This exercise concerns the ribosomal RNA large subunit methyltransferase H of Chromobacterium violaceum, an enzyme that methylates the RNA of the large ribosomal subunit.

Target sequence: MKITILAVGTKMPRWVDEAYTDYAKRFGRDITLELKEIKPEKRGGGVTAEKGIAAEHERLIAAIPPRARLVVMDERGKNWTSVKLAEGLKEWMAGGGDVVFVIGGADGLSAELKQRADVLLQLSAMTLPHGMVRVMLAEQIYRAYSILNNHPYHRE

The site combines helices and loops. Its greasy surface includes Trp15, Tyr23, Met132, Val135 and Met136, along with the loop from Gln122 to His130. Charged residues lie around it: Arg14, Glu18, Asp22, Glu139, Arg143 and Glu156.

The binder is a 68-residue miniprotein, and the first working design is this one.

Starting binder: GDDDYYFFFFSFGNSEAKESMERIFAKFKPKVLARGDDDDDDDEEDVRSFLKMRRLFLKFLRAQASSS

Co-folded model of the target and the binder:
Amino acid sequence: MKITILAVGTKMPRWVDEAYTDYAKRFGRDITLELKEIKPEKRGGGVTAEKGIAAEHERLIAAIPPRARLVVMDERGKNWTSVKLAEGLKEWMAGGGDVVFVIGGADGLSAELKQRADVLLQLSAMTLPHGMVRVMLAEQIYRAYSILNNHPYHRE
Amino acid sequence: GDDDYYFFFFSFGNSEAKESMERIFAKFKPKVLARGDDDDDDDEEDVRSFLKMRRLFLKFLRAQASSS
Repeated sequence: MKITILAVGTKMPRWVDEAYTDYAKRFGRDITLELKEIKPEKRGGGVTAEKGIAAEHERLIAAIPPRARLVVMDERGKNWTSVKLAEGLKEWMAGGGDVVFVIGGADGLSAELKQRADVLLQLSAMTLPHGMVRVMLAEQIYRAYSILNNHPYHRE
Repeated sequence: GDDDYYFFFFSFGNSEAKESMERIFAKFKPKVLARGDDDDDDDEEDVRSFLKMRRLFLKFLRAQASSS
């Protein structure tokens, strides 16, 4: 199964890329985790938040495989524990198809994309720097995977 | 720069999110911090980014403890 993180935002600090890659390489042969960065639309100079969201939406839609399960990260989504995410991951693996997690840009995601989501998922009310979201998401997906495989990582 | 970066709210439960972030910051410090000074502008930006993000994270842990 392929899991793709679609994240609006490019040119992350080197330590962010290293952290992401460290978690992405930990999966066994049953899961490939990959990151696809989506170019953000710069705000200002006549570009409103609404126009920026629309441009980013078009880029995100173009990158979503046609039959993938769509998990949209949103502050008003469901708050899952690591165990609940592991249950979700197990169900997705049993269903067979790929999964896409979407992380929006500075102003969030379009309402249309949220409406299309198979799951709206929040991680919490904690505010994080944008580059950390992808790292934390990769870590949380791996933690869920480690629960399914009874790997000691999830108890650390 | 870092001024374009904004914040998402993400956590899997309060303790799990805190532990995950602490582990990430502890493990993935820029190697320059471990070796001393660098002579590359990218390394300086990497260090500044790490320290800024860590400070923002610690600030939000204090805010979260008082609000949750």

Both the structures and the outcomes below are computed, judged at the modelled interface and never measured, so whether any design really binds is unknown. Each design mutates the working design, which changes only when a solution says so.

Design 1: F12I with R23K

Problem: F12I is on binder helix 1 and R23K on helix 2. Would you kindly say whether the double variant is predicted to improve on the working design?

Solution: No, the two are predicted to be roughly equal, and the working design stays. Binder Phe12 lies against the target's Gln140, while Ile12 rests on Ala125 and Met126. Arg23 packs against Tyr153 and Glu156 and hydrogen-bonds to the backbone of Glu156; Lys23 keeps only Tyr153. Elsewhere, binder Asp42 gains a salt bridge with Arg14. Perhaps these gains and losses offset each other.

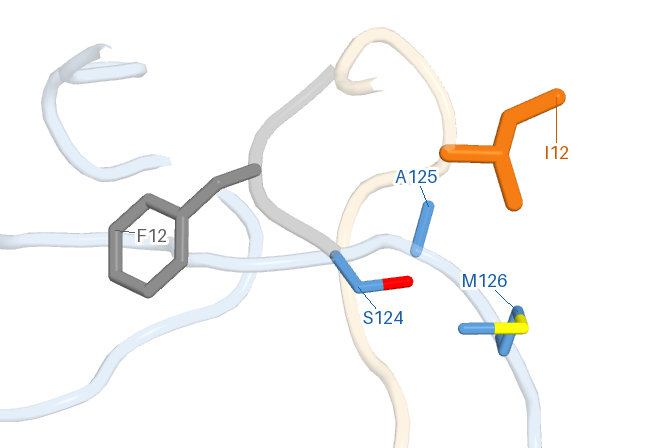
Close-up of F12I with the old side chain gray, the new one orange and the target's Ser124, Ala125 and Met126 blue, the old binder laid onto the new pose. The close-ups each come from a single predicted structure, whose polar contacts are dashed; a bond that most other predictions lack is treated as absent in the text.

Design 2: Y6H with F9I

Problem: Both mutations fall on helix 1. Would Y6H with F9I be a predicted gain or a loss for binding to the target?

Solution: Neither one; the prediction is about level, and the working design stays. Binder Tyr6 touches the target's Gly105, Ala106 and His130 and pairs backbone to backbone with His130, whereas His6 keeps only Ala106. Phe9 covers Glu75, Ala125, Met126 and Thr127; Ile9 keeps Ala125, and its backbone hydrogen-bonds to Gln122. So much lost contact would suggest a decline, and the contacts don't explain why none is predicted.

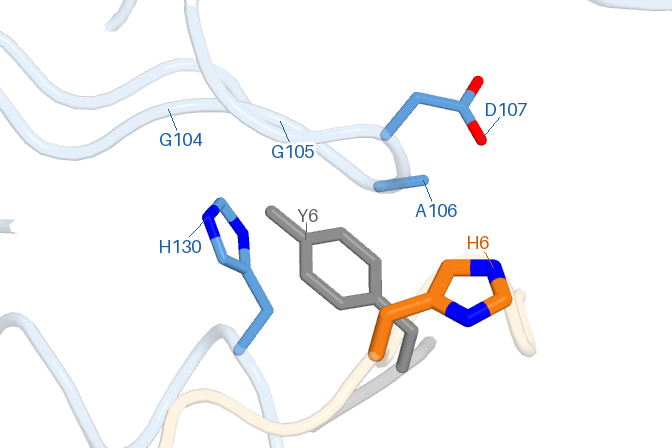
Close-up of Y6H with the target's Gly104, Gly105, Ala106, Asp107 and His130.

Design 3: F57R

Problem: Position 57 is on helix 4. Does the F57R variant hold on to the target more tightly, by prediction?

Solution: Seemingly not; its predicted grip loosens, and the working design stays. Binder Phe57 packs against the target's Met126, but the model can't settle where Arg57 goes. A likely reason is that a charged side chain is a poor partner for greasy methionine.

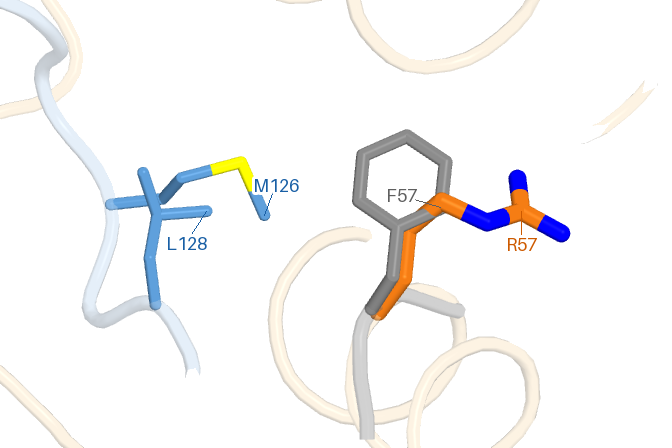
Close-up of F57R with the target's Met126 and Leu128.

Design 4: G13L

Problem: Position 13 is in the loop between helices 1 and 2. Rate G13L as a modification to the binder's predicted binding.

Solution: Beneficial, most likely, and the G13L variant becomes the working design. Binder Gly13 only grazes the target's Asn79 and Leu123, while Leu13 packs against Leu128 and Met136. The pose shifts too: Phe8 reaches Met126 and Glu16 reaches Thr81, but Tyr6 gives up Gly105, Ala106 and its backbone pairing with His130. The new greasy contact probably helps, though the shift makes its share uncertain.

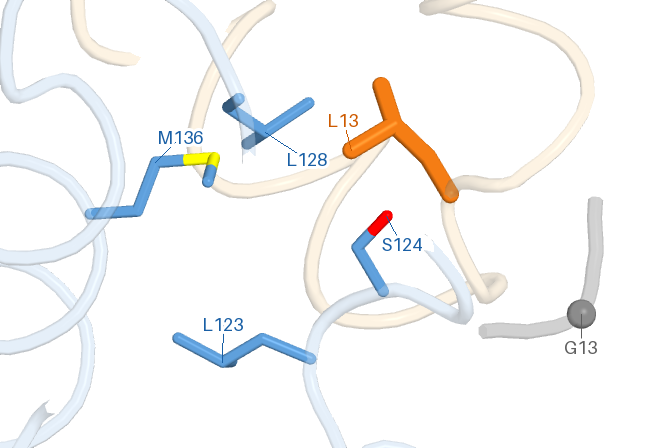
Close-up of G13L with the target's Leu123, Ser124, Leu128 and Met136, the old binder laid onto the new pose.

Design 5: E19Q with S20Q

Problem: These neighbours sit on helix 2. Pick the right word for the double variant's predicted binding: stronger or weaker?

Solution: Weaker, by prediction, so the working design stays. Binder Glu19 forms a salt bridge with the target's Arg143, and Ser20 hydrogen-bonds to Glu139, Gln140 and Arg143. Gln19 finds no lasting contact, and Gln20 merely brushes Glu139 and Gln140. Binder Phe8, Phe9 and Phe12 also leave Met126, although Asp46 gains contact with Trp15. Neutral glutamine cannot replace the salt bridge, which may matter, but the two mutations can't be separated here.

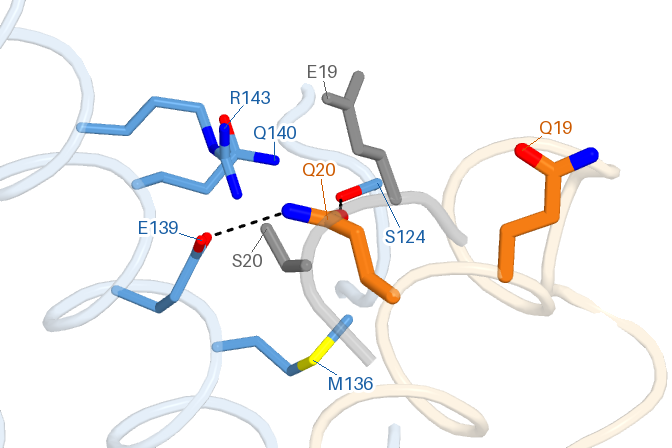
Close-up of S20Q and E19Q with the target's Ser124, Met136, Glu139, Gln140 and Arg143.

Design 6: F50N

Problem: Position 50 is on helix 4. Assess whether F50N damages predicted binding to the target.

Solution: It does; predicted binding suffers badly, and the working design stays. Binder Phe50 packs against the target's Trp15, whereas Asn50 has no reliable placement. Presumably a small polar side chain can't replace an aromatic ring beside tryptophan.

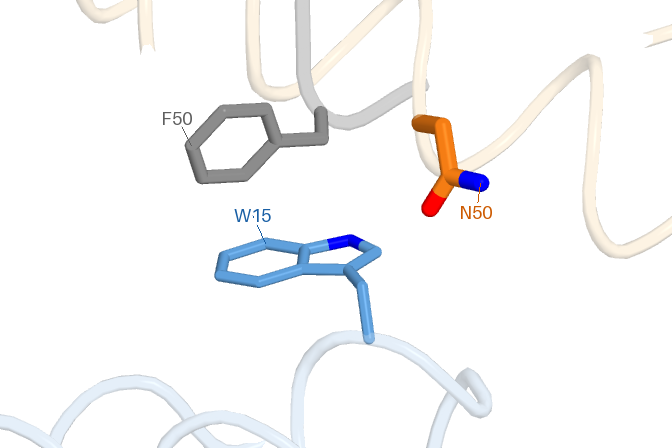
Close-up of F50N with the target's Trp15, the variant laid onto the earlier design's pose.

Design 7: A17G with K27R

Problem: Both positions are on helix 2. Would you kindly say whether this double variant is predicted to improve on the working design?

Solution: Yes, a predicted improvement, and the pair is carried forward together. Binder Ala17 and Gly17 both do little more than graze the target. Lys27 packs on Tyr153 and Glu156 and bridges to Glu156, yet Arg27 here only skims Tyr23. Elsewhere, Arg23 packs on Tyr153, and Asp46 hydrogen-bonds to the backbone of Trp15. The direct contacts don't account for the gain, and neither mutation can claim it alone.

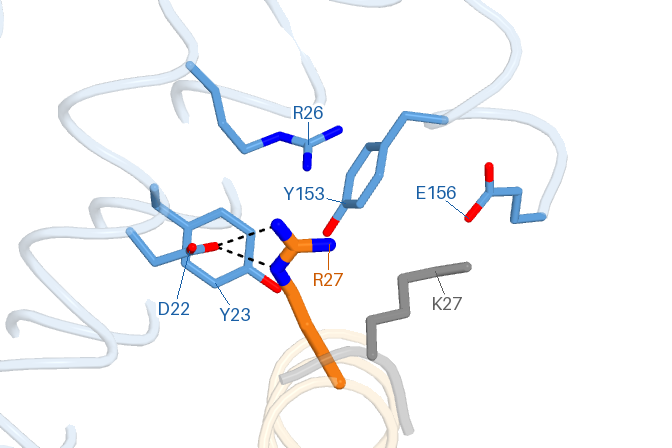
Close-up of K27R with the target's Asp22, Tyr23, Arg26, Tyr153 and Glu156.

Design 8: E19M

Problem: Helix 2 position 19 now changes by itself. Would E19M be a predicted gain or a loss for binding to the target?

Solution: A loss, and a large one by prediction; the working design stays. Binder Glu19 packs against the target's Arg143 and forms a salt bridge with it. Met19 cannot be placed with confidence. Having no charge, methionine can't restore that bridge, which probably contributes.

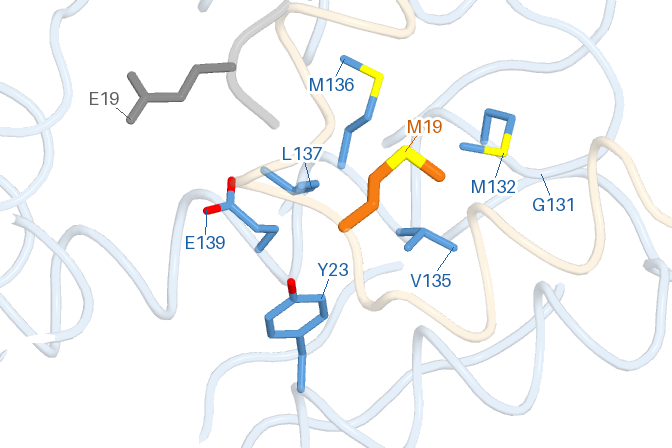
Close-up of E19M with the target's Tyr23, Gly131, Met132, Val135, Met136, Leu137 and Glu139, the variant laid onto the earlier design's pose.

Design 9: E19Y

Problem: The same helix 2 position receives an aromatic residue. Does the E19Y variant hold on to the target more tightly, by prediction?

Solution: Seemingly not; its predicted grip loosens greatly, and the working design stays. The bridge from binder Glu19 to the target's Arg143 is again at stake, and the position of Tyr19 is unresolved. Tyrosine is larger and polar at its tip but normally uncharged, so the missing negative charge is again a plausible cause.

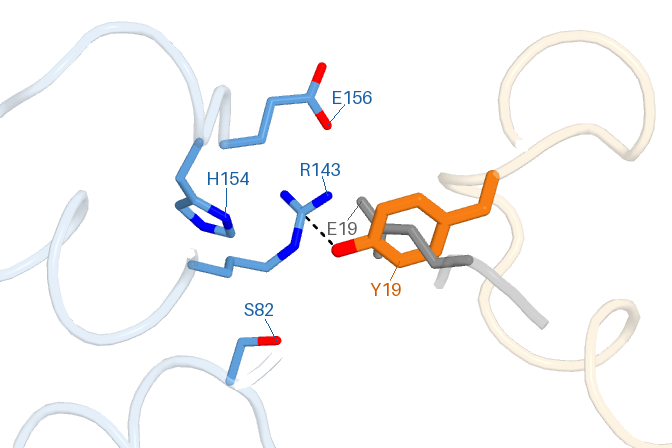
Close-up of E19Y with the target's Ser82, Arg143, His154 and Glu156.

Design 10: D43L

Problem: Position 43 is on helix 4. Rate D43L as a modification to the binder's predicted binding.

Solution: Harmful, most likely, and severely so; the working design stays. Binder Asp43 forms a salt bridge with the target's Arg14. Leu43 has no dependable position in the model, and a greasy side chain can't pair with arginine's charge, which likely explains some of the loss.

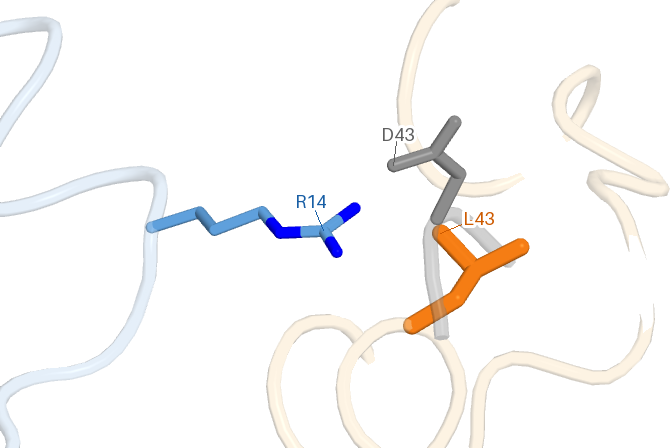
Close-up of D43L with the target's Arg14.

Design 11: E19D with M21Q

Problem: Both mutations are on helix 2. Pick the right word for this variant's predicted binding: stronger or weaker?

Solution: Weaker, and by a wide margin in the prediction; the working design stays. Binder Glu19 bridges to the target's Arg143, and Met21 packs against Met132 and Met136. Neither Asp19 nor Gln21 is modelled reliably. Aspartate keeps the charge but is shorter, and glutamine brings polarity to a greasy patch. Either could be to blame.

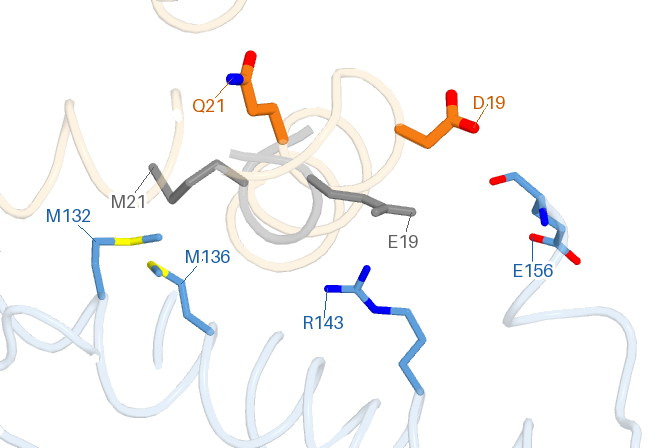
Close-up of M21Q and E19D with the target's Met132, Met136, Arg143 and Glu156, the variant laid onto the earlier design's pose.

Design 12: F9W with K31E

Problem: F9W is on helix 1 and K31E on helix 3. Assess whether the pair damages predicted binding to the target.

Solution: It does; predicted binding suffers, and the working design stays. Binder Phe9 packs on the target's Thr127 and Pro129, while Trp9 covers Met126 and Thr127. Position 31 makes no stable contact before or after, and binder Leu33 gains Trp15. The contacts don't explain the decline.

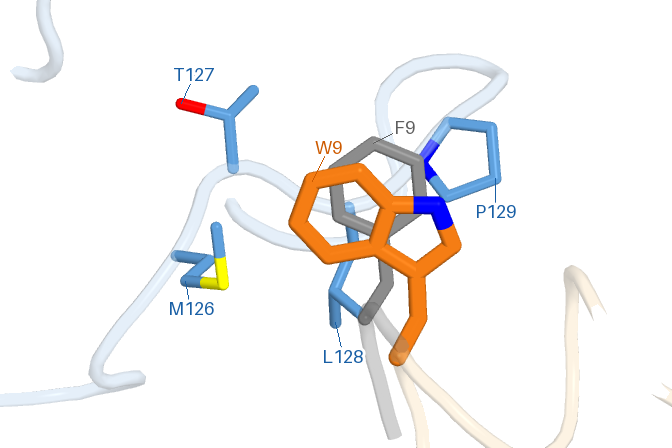
Close-up of F9W with the target's Met126, Thr127, Leu128 and Pro129.

Design 13: F9K

Problem: Helix 1 position 9 changes alone. Would you kindly say whether F9K is predicted to improve on the working design?

Solution: No, a step backward by prediction, and the working design stays. Binder Phe9 loses Thr127 and Pro129, and Lys9 just skims the target's Glu75. The pose shifts: Leu13 leaves Leu128 and Met136, and Asn14 drops its hydrogen bond to Asn79, while Glu16, Val32 and Ser49 pick up contacts. Charged lysine probably can't replace the ring's greasy packing.

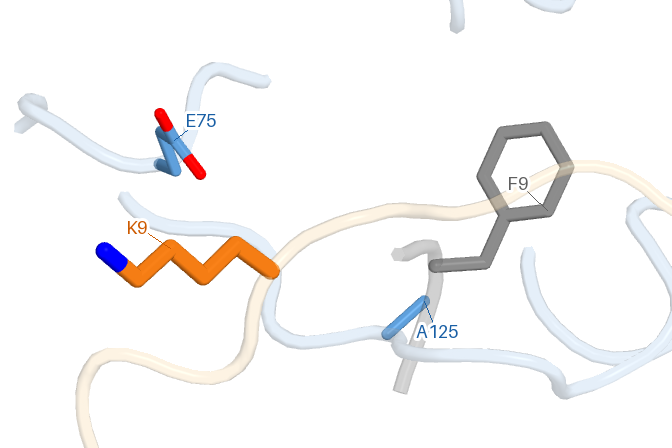
Close-up of F9K with the target's Glu75 and Ala125, the old binder laid onto the new pose.

Design 14: M21K with K31N

Problem: M21K is on helix 2 and K31N on helix 3. Would the pair be a predicted gain or a loss for binding to the target?

Solution: A loss, predicted to be large; the working design stays. Binder Met21 packs against the target's Met132 and Met136, whereas Lys31 has no stable contact to lose. Both new side chains are left without a trustworthy position. Placing a charge against two methionines is a likely problem, though the mutations were not tested apart.

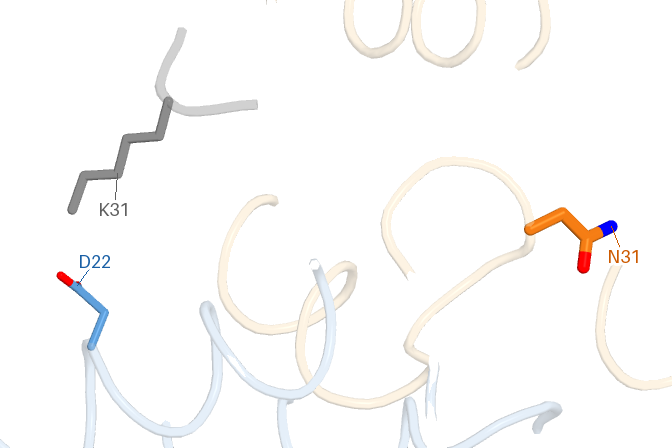
Close-up of K31N with the target's Asp22, the variant laid onto the earlier design's pose.

Design 15: F12Y with S20L

Problem: F12Y is on helix 1 and S20L on helix 2. Does this variant hold on to the target more tightly, by prediction?

Solution: Seemingly not; its predicted grip loosens, and the working design stays. Binder Phe12 only grazes the target's Ser124, and Tyr12 finds nothing lasting. Ser20 gives up Met136 and its hydrogen bonds to Glu139, Gln140 and Arg143, since leucine's side chain can't form them. The pose also shifts, costing Glu16 its salt bridge with Arg143. The lost polar contacts may weigh most, but the pair stays unresolved.

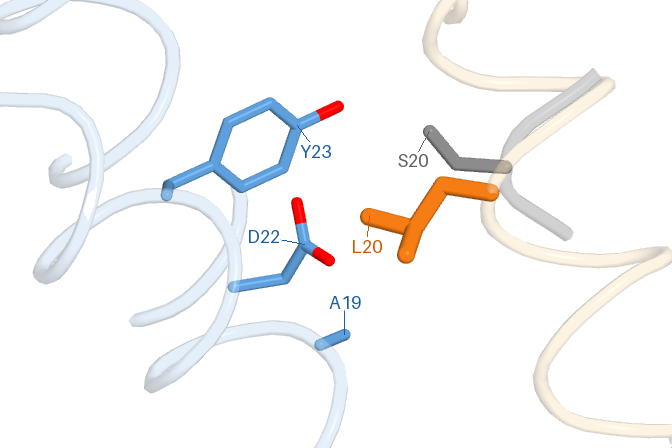
Close-up of S20L with the target's Ala19, Asp22 and Tyr23, the old binder laid onto the new pose.

Design 16: R35E with S49F

Problem: R35E is on helix 3 and S49F on helix 4. Rate the pair as a modification to the binder's predicted binding.

Solution: Harmful, most likely, and the working design stays. Position 35 makes no stable contact either way. Binder Ser49 grazes the target's Trp15, while Phe49 packs against Pro13, Trp15 and His130. Yet Asp46 and Met53 lose their packing on Trp15, and Tyr6 leaves Pro129. The bulky ring may displace its neighbours, though R35E can't be excluded as a cause.

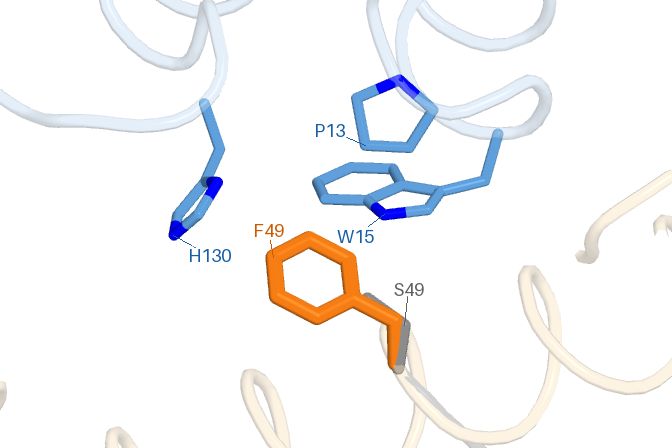
Close-up of S49F with the target's Pro13, Trp15 and His130.

Design 17: M53Y

Problem: Position 53 is on helix 4. Pick the right word for the M53Y variant's predicted binding: stronger or weaker?

Solution: Stronger, by prediction, and M53Y joins the working design. Binder Met53 packs on the target's Trp15 and Met132. Tyr53 keeps both, adds Pro129 and His130, and its side chain hydrogen-bonds to the backbone of Pro129. Tyrosine offers both an aromatic face and a polar group, which probably suits this mixed spot.

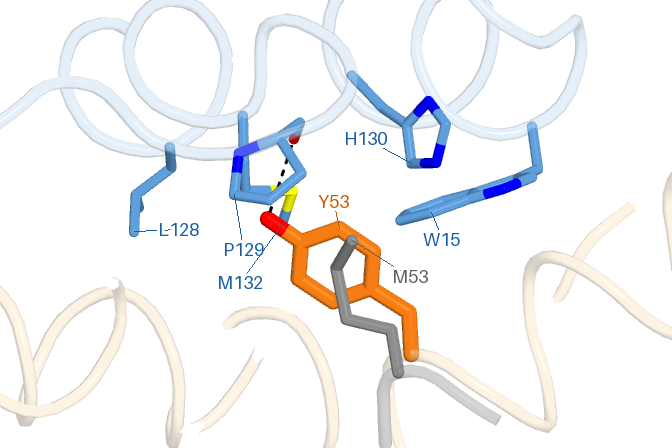
Close-up of M53Y with the target's Trp15, Leu128, Pro129, His130 and Met132.

Design 18: M21I with R27F

Problem: Both mutations are on helix 2. Assess whether they damage predicted binding to the target.

Solution: They do; predicted binding suffers heavily, and the working design stays. Binder Met21 packs on the target's Met132 and Met136, and Arg27, in the current model, on Tyr153 and Glu156. Both replacements lack a settled position. Isoleucine is greasy but differently shaped, and phenylalanine lacks the positive charge that suits Glu156. Which matters more is unknown.

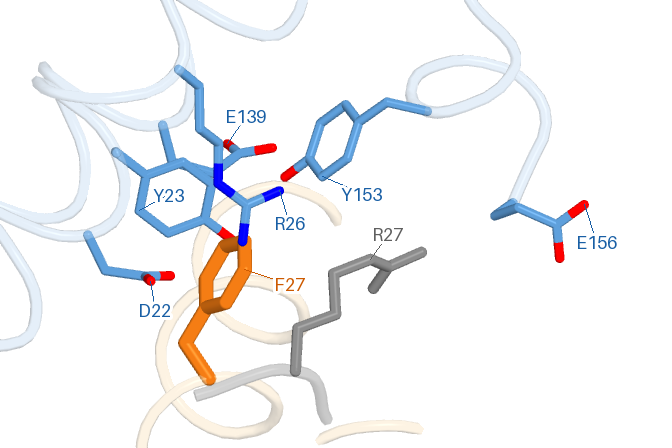
Close-up of R27F with the target's Asp22, Tyr23, Arg26, Glu139, Tyr153 and Glu156, the variant laid onto the earlier design's pose.

The overall best

The best design is therefore the working design after M53Y. It carries G13L, A17G, K27R and M53Y, and is predicted to be far better than the starting binder.

Final binder: GDDDYYFFFFSFLNSEGKESMERIFARFKPKVLARGDDDDDDDEEDVRSFLKYRRLFLKFLRAQASSS

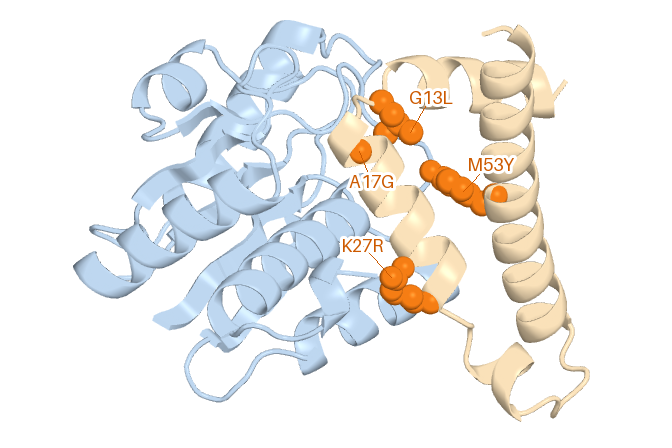
The whole final complex, with the target pale blue, the binder pale orange and the side chains that differ from the start as orange spheres.

What this target wants from a binder

The predictions favor an aromatic cluster around the target's Trp15. Phe50 should stay aromatic rather than become small and polar, and Tyr53 adds a hydrogen bond to its packing. Extra bulk at position 49 is doubtful, though it was tried only alongside R35E.

They also favor matched charges. Glu19 faces Arg143, and both uncharged replacements tried alone fare far worse; the shorter aspartate was tried only with M21Q. Asp43 should keep its negative charge for Arg14. Ser20 appears to work as a small polar residue, though both of its replacements came with a partner.

Greasy contacts matter along the loop and the methionines. Leu13 fills a spot that glycine leaves nearly empty, and Phe57 and Phe9 shouldn't become charged. Position 9 may tolerate isoleucine, seen only with Y6H in the starting binder. Met21 looks best left alone: glutamine, lysine and isoleucine all coincide with large predicted losses, but each had a partner.

Position 27 seems to suit a positive charge, with arginine arriving in a favorable pair and phenylalanine in a poor one. Above all, avoid putting charge into greasy contacts or removing it from salt bridges, and don't assume that more contact means a better prediction.